# A nanobody at the surface of a bacterial PTS EIIA domain

The starting design is a nanobody (VHH) that lies across a largely helical face of its target, a bacterial PTS EIIA type-2 domain-containing protein. None of these binders has been made or assayed, so all structures and effects on binding are predictions.

Target sequence: MQLSHYMTPESIVVPLKATTKLEVLEELVTELSKRTGIANPKSLLHAIEEREACSSTFLPMGVAVPHARVPEVSDITMIAGIAPEGIMDAGDPSSLTAHVFCLFFSSTEEKEFGKHLKLLARIAAVFSDPDFVAKISHMTKPDQIFSAIQKRERQIEKE

Starting nanobody: QVQLQESGGGLVQPGGSLRLSCAASGSTRSIHLMGWYRQAPGKQRELVAAILTVGARDYADSVKGRFTISRDNAKNTVYLQMNSLKPEDTAVYYCTAIDLRSNTQYWGQGTQVTVSS

In silico complex, binder last:
Amino acid sequence: MQLSHYMTPESIVVPLKATTKLEVLEELVTELSKRTGIANPKSLLHAIEEREACSSTFLPMGVAVPHARVPEVSDITMIAGIAPEGIMDAGDPSSLTAHVFCLFFSSTEEKEFGKHLKLLARIAAVFSDPDFVAKISHMTKPDQIFSAIQKRERQIEKE
Amino acid sequence: QVQLQESGGGLVQPGGSLRLSCAASGSTRSIHLMGWYRQAPGKQRELVAAILTVGARDYADSVKGRFTISRDNAKNTVYLQMNSLKPEDTAVYYCTAIDLRSNTQYWGQGTQVTVSS
Repeated sequence: MQLSHYMTPESIVVPLKATTKLEVLEELVTELSKRTGIANPKSLLHAIEEREACSSTFLPMGVAVPHARVPEVSDITMIAGIAPEGIMDAGDPSSLTAHVFCLFFSSTEEKEFGKHLKLLARIAAVFSDPDFVAKISHMTKPDQIFSAIQKRERQIEKE
Repeated sequence: QVQLQESGGGLVQPGGSLRLSCAASGSTRSIHLMGWYRQAPGKQRELVAAILTVGARDYADSVKGRFTISRDNAKNTVYLQMNSLKPEDTAVYYCTAIDLRSNTQYWGQGTQVTVSS
């Protein structure tokens, strides 16, 4: 499993215009729907919001992984966003801040759920280093960010 | 190189509770996700619950609100608290772990859970 398999420079929004968690989710789902042609972004947004309300996907190292299983996709569909100033999870007791958002939808088919779990684990590994998260959060070009993620993936495979 | 040791299965009445444990040993530094699958007789193996080392959790729809996954990172152990058990929860429960460096998914030997009506 490679994170960069589900990404291109075109799937990286930098910088996010949003300043709150809900605004980030709306901005990223809207962009994902536009770039992939998936109809009904409201249904996708509702699914992500419901999943996030069950338990926050903000992680201590400065990445959040908003995700949901939906029938609208047949394979993992991902978009990433960079918030240089950070977005606080204000409604959660942890009050964690994220600078990198990896938002994805995965299929509701059971055979696809193994990919879902492997992707979650891969995102956590790639962004496990707070110094890497800080570096990414100051980058302004999607191509540069994508290349940094590819390099990071090669590094963690060799450790 | 990773060994998973499950415990806590058994026979229980409908409405009862069980707690499963899975301890990981060996080369565990690259384990970022652990979880539980189950396989009922004549059915495909299905996900029950998963937890990232850093705490994010996912559940199958059929167990939400009844099952809770948790992790003791110091012991490399995951737990599955199963409450309000139903006959359809009867299955062999397998611990799994994902090593991201090798992209290897490891499996335990399984522990039987029987919910007898």

Residues are numbered sequentially along each chain, without an antibody numbering scheme. The binder surrounds target L117 with L33 of CDR1, A50 of CDR2, I98 of CDR3 and the framework residues Y37 and L47. Further along the same target helix, binder L52 meets L120, A121 and A124, while binder L100 covers A121 and A125.

Polar contacts flank this hydrophobic patch. In CDR2, D58 engages target R51, H67 and H116, and the backbone of R57 hydrogen-bonds to target R51. In CDR3, R101 reaches target E159.

## CDR2 and its neighbors on the target

The first mutant is R57A, and predicted affinity rises. The backbone at binder position 57 keeps its hydrogen bond to target R51 and adds one to target S55. A small side chain may let the loop settle closer, and it also removes a positive charge near the target's arginine. This mutant becomes the current lead, and each replacement from here on is made in, and compared with, the lead of the moment.

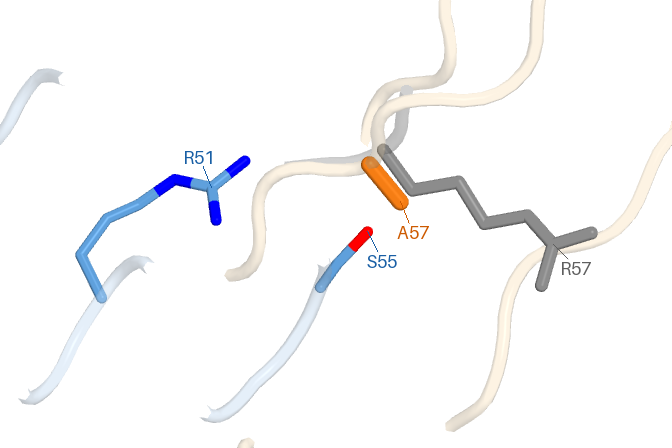
R57A beside target R51 and S55, with the old side chain in gray, the new one in orange and target residues in blue. These views use one predicted model apiece and draw its polar contacts as dashes; some don't hold up in repeat predictions, and the text doesn't count them.

A57L is expected to give a weaker binder. The backbone still bonds to target R51, but the bond to S55 disappears, as does the contact of binder H32 with target A125. Binder Y37 newly touches target F113. Since leucine and arginine both miss S55, bulk is a plausible problem here, and A57 stays.

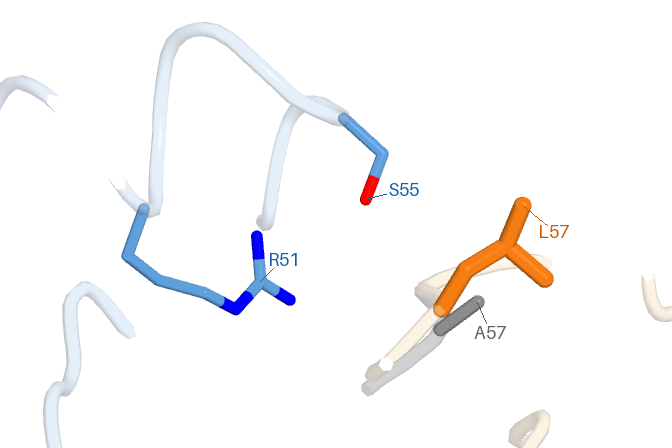
A57L, shown with target R51 and S55.

With L52P, predicted affinity falls sharply. The leucine rests against target L59, L120 and A124, whereas the proline mutant cannot be placed reliably, so its contacts are unknown. Proline has less hydrophobic reach and constrains the backbone, and either could unsettle CDR2.

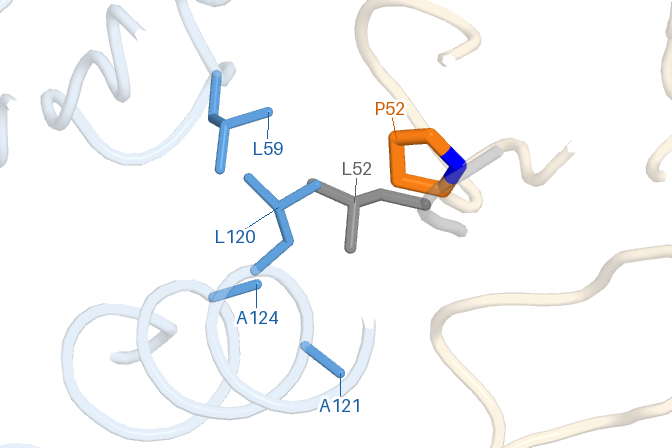
L52P with target L59, L120, A121 and A124.

## CDR1 and the polar flanks

The calculation strongly disfavors L33F in CDR1. Either side chain touches target L117, and binder L100 even gains a contact with target A121, so the contacts do not explain the loss. A rigid ring may fit poorly among the binder residues gathered around L117.

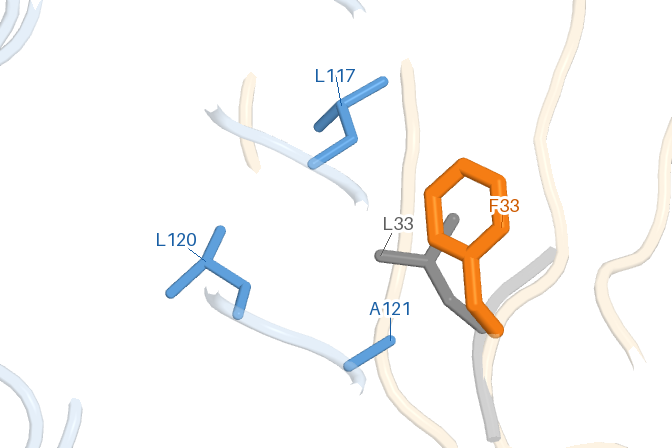
L33F near target L117, L120 and A121.

R101K, in CDR3, leaves predicted affinity about the same. Arginine lies against target E159 and hydrogen-bonds to its backbone. Lysine only grazes it, while binder L100 picks up target A121. The E159 contact may be worth little, as is common for polar contacts that compete with water. The current lead keeps R101.

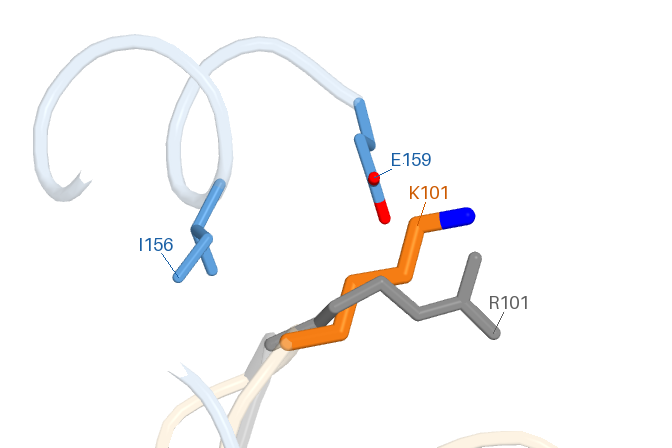
R101K with target I156 and E159.

The CDR2 mutant D58S is expected to be a much weaker binder. Aspartate forms a salt bridge with target R51 and hydrogen bonds with target H67 and H116. With serine, no dependable binding arrangement emerges. A short, neutral hydroxyl probably cannot stand in for a carboxylate among these partners.

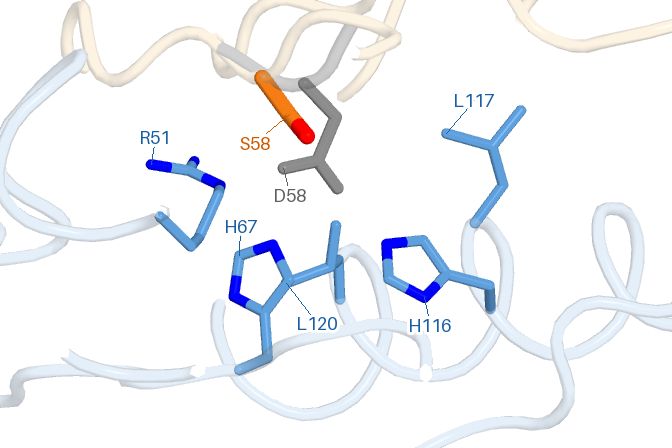
D58S among target R51, H67, H116, L117 and L120.

R101Q is neither favored nor disfavored by the calculation. Glutamine preserves the hydrogen bond to the backbone of target E159 but no longer lies against that residue, and binder V54 loses touch with target P60. The positive charge at 101 thus appears dispensable, although the current lead stays as it is.

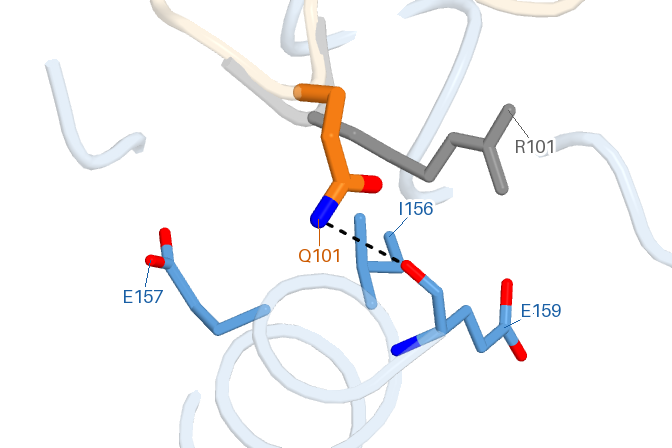
R101Q alongside target I156, E157 and E159.

Back in CDR1, H32A raises predicted affinity. Histidine touches target A121 and A125, and alanine retains only A121. The gains appear in CDR3, where I98 reaches target A121 and R101 both contacts target I156 and bonds through its backbone to target R122. Binder V54 gives up target P60. Removing the ring may make room for CDR3 to approach the helix. A32 joins A57 in the current lead.

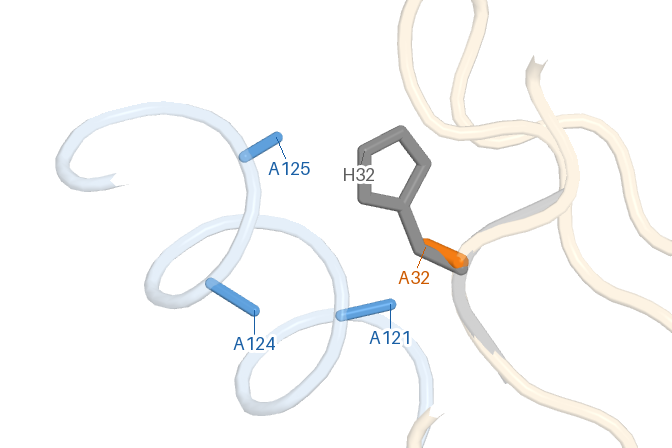
H32A facing target A121, A124 and A125.

## Around target L117 and along CDR2

Predicted affinity falls steeply with L33R. Leucine makes a nonpolar contact with target L117, and the arginine mutant has no trustworthy modelled position. The likely cost is that of pushing a long, charged side chain into hydrophobic surroundings.

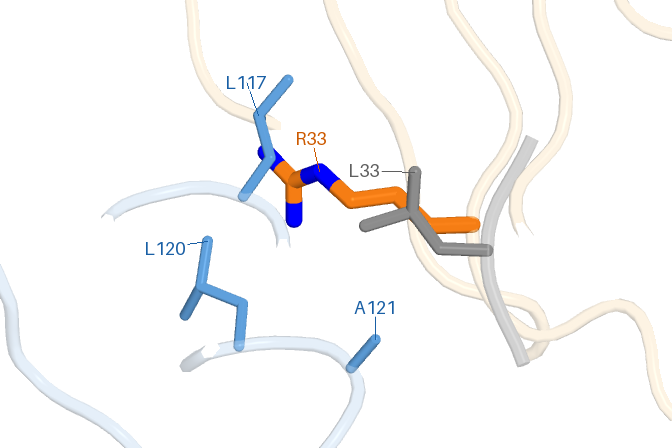
L33R, shown with target L117, L120 and A121.

L33P is heavily disfavored by the calculation. Proline touches target A121 as well as L117, but binder A32 loses A121, and binder L52 loses target L59 and A124. Proline lacks a backbone NH and may distort the structure that positions these neighbors.

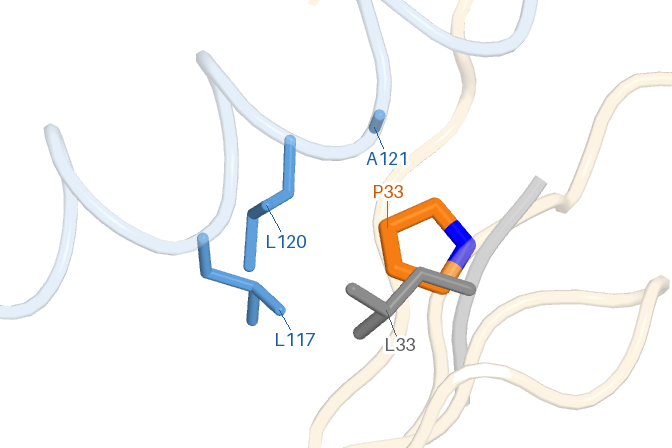
L33P beside target L117, L120 and A121.

L33Y is expected to bind far more weakly. Tyrosine keeps target L117 and extends to L120, yet binder L52 comes away from target L120 and A124, and binder I98 from target A121. The ring seems to claim space at its neighbors' expense. Taken together, the replacements at 33 suggest a need for a medium-sized aliphatic residue with an ordinary backbone, and L33 stays.

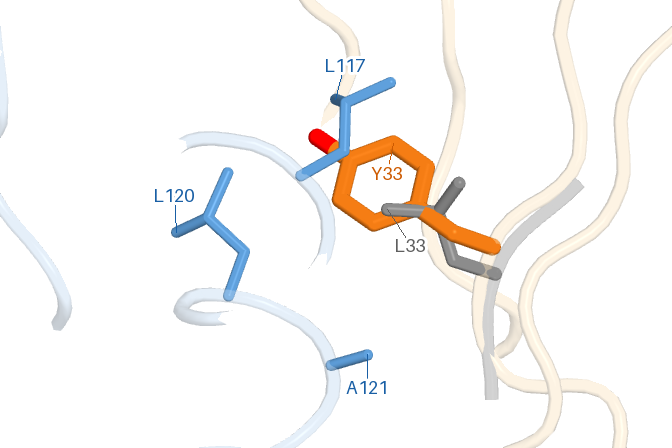
L33Y with target L117, L120 and A121.

In CDR2, A50I brings a large fall in predicted affinity. Isoleucine touches target L117 just as alanine does, but contacts vanish on either flank: binder A57 loses its bond to target S55, and binder R101 loses target R122 and I156. Extra bulk in the middle may prop the surfaces apart.

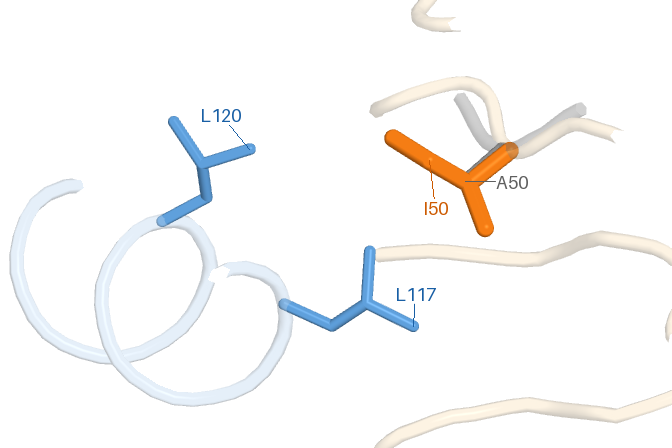
A50I next to target L117 and L120.

A57L, now made in the lead that carries A32, is again disfavored by the calculation. The backbone bond to target R51 survives and the one to S55 is lost. Binder L33 gains target A121, while binder R101 loses target I156. Seeing S55 drop out in both backgrounds supports the idea that a small residue lets this stretch of backbone sit close.

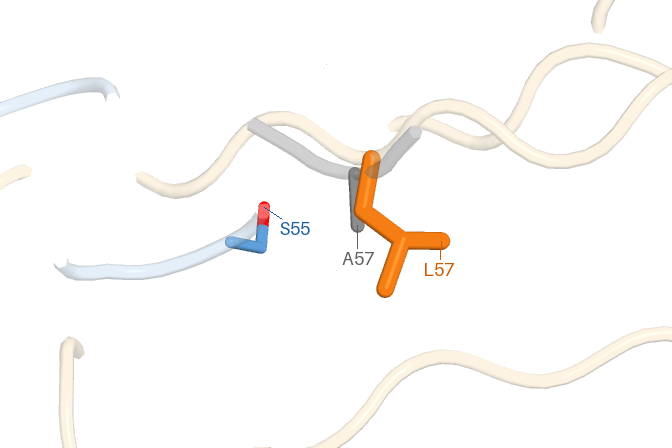
A57L near target S55.

## CDR3 and CDR2 along the target helix

L100Y is expected to make a stronger binder. Tyrosine keeps leucine's contact with target A125, reaches target I156 and forms a backbone hydrogen bond to target R122. Binder R101 cedes R122 and I156 and no longer rests against target E159. Meanwhile binder N103 bonds to the backbone of target M1 and, through its own backbone, to target K118. The benefit may come from resettling the loop as much as from the ring. Y100 enters the current lead.

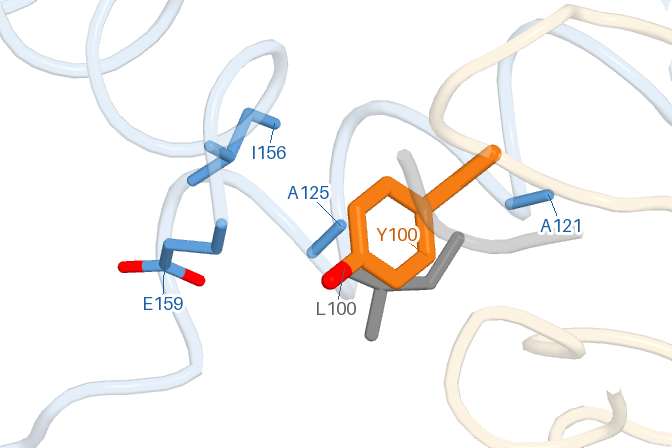
L100Y with target A121, A125, I156 and E159.

With Y100G, predicted affinity rises further. Glycine gives up the side-chain contacts with target A125 and I156 but holds the backbone bond to R122. Binder R101 recovers its bond to target R122 and its close contact with I156 and E159, though it loses its bond to the E159 backbone. Binder L52 also loses target A124, and the backbone of binder N103 lets go of target K118.

Because both tyrosine and glycine outrank leucine, size alone cannot explain this position. Loop conformation is the likelier factor, and glycine's flexibility may help. G100 is carried forward.

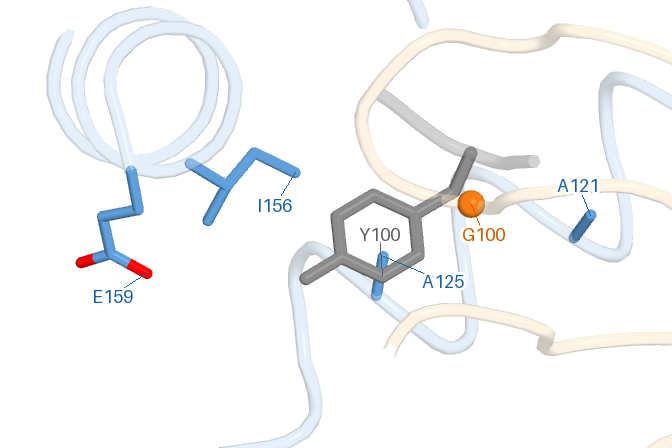
Y100G with target A121, A125, I156 and E159.

The calculation strongly disfavors L52Y in CDR2. Tyrosine retains target L59 and L120, adds A124 and hydrogen-bonds to the L120 backbone. Binder L33 and V54 also gain target L120 and P60, respectively. These added contacts do not account for the result; fitting a large ring with a polar tip may cost more than it returns. L52 stays.

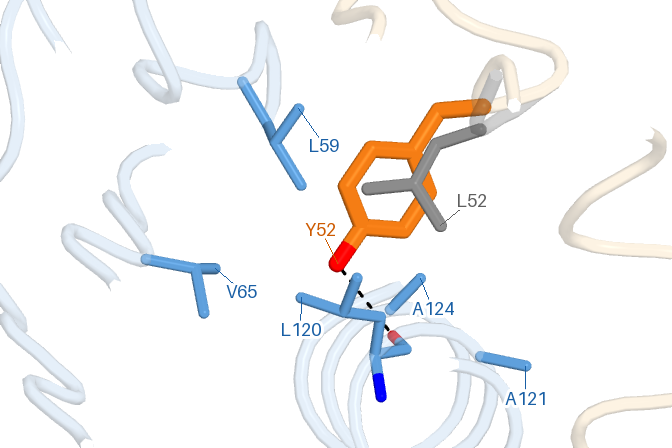
L52Y among target L59, V65, L120, A121 and A124.

N103T makes little difference to predicted affinity. Asparagine touches target M1 and K118 and hydrogen-bonds to their backbones. Threonine still touches both and adds target R122, but bonds only to M1, while binder G100 loses its bond to R122. Gains and losses may roughly cancel, and the current lead keeps N103.

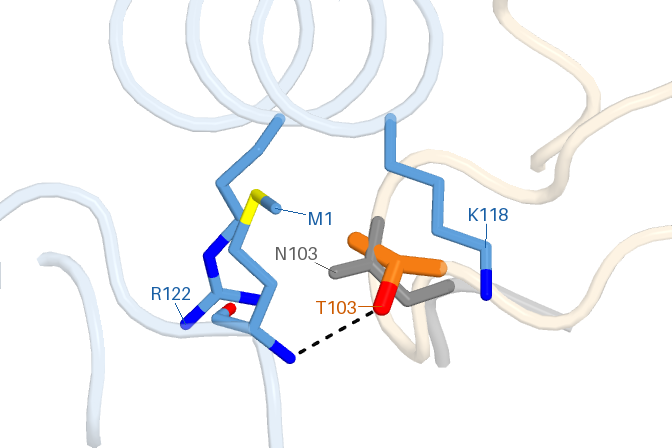
N103T beside target M1, K118 and R122.

## The interface as a whole

The best design of the series is H32A/R57A/L100G, which is expected to be a much stronger binder than the start. Its interface is predicted with confidence.

Final nanobody: QVQLQESGGGLVQPGGSLRLSCAASGSTRSIALMGWYRQAPGKQRELVAAILTVGAADYADSVKGRFTISRDNAKNTVYLQMNSLKPEDTAVYYCTAIDGRSNTQYWGQGTQVTVSS

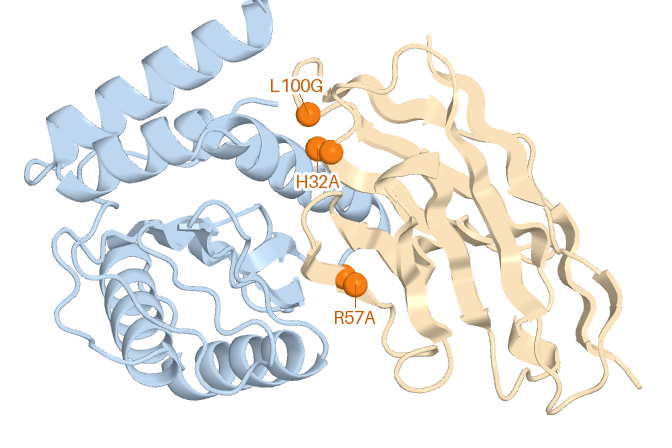
The final complex, with the target in pale blue, the binder in pale orange and the side chains that differ from the start as orange spheres.

The predictions favor a closely fitted hydrophobic center over target L117, L120 and A121. The binder does best with leucine at 33 and 52 and alanine at 50, accompanied by Y37, L47 and I98, which are not varied here. Beside this center, the calculation favors aspartate at 58, whose carboxylate serves target R51, H67 and H116.

Around these anchors, small residues are preferred. Alanine at 57 goes with backbone bonds to target R51 and S55, while alanine at 32 and glycine at 100 appear to help CDR3 settle against target R122. Binder positions 101 and 103 tolerate the polar alternatives tried.

The predictions argue against aromatic rings or proline at binder positions 33 and 52, arginine at 33, added bulk at 50 or 57, and loss of the carboxylate at 58. On this surface they favor side chains that leave their neighbors well seated, even over larger ones that touch more of the target.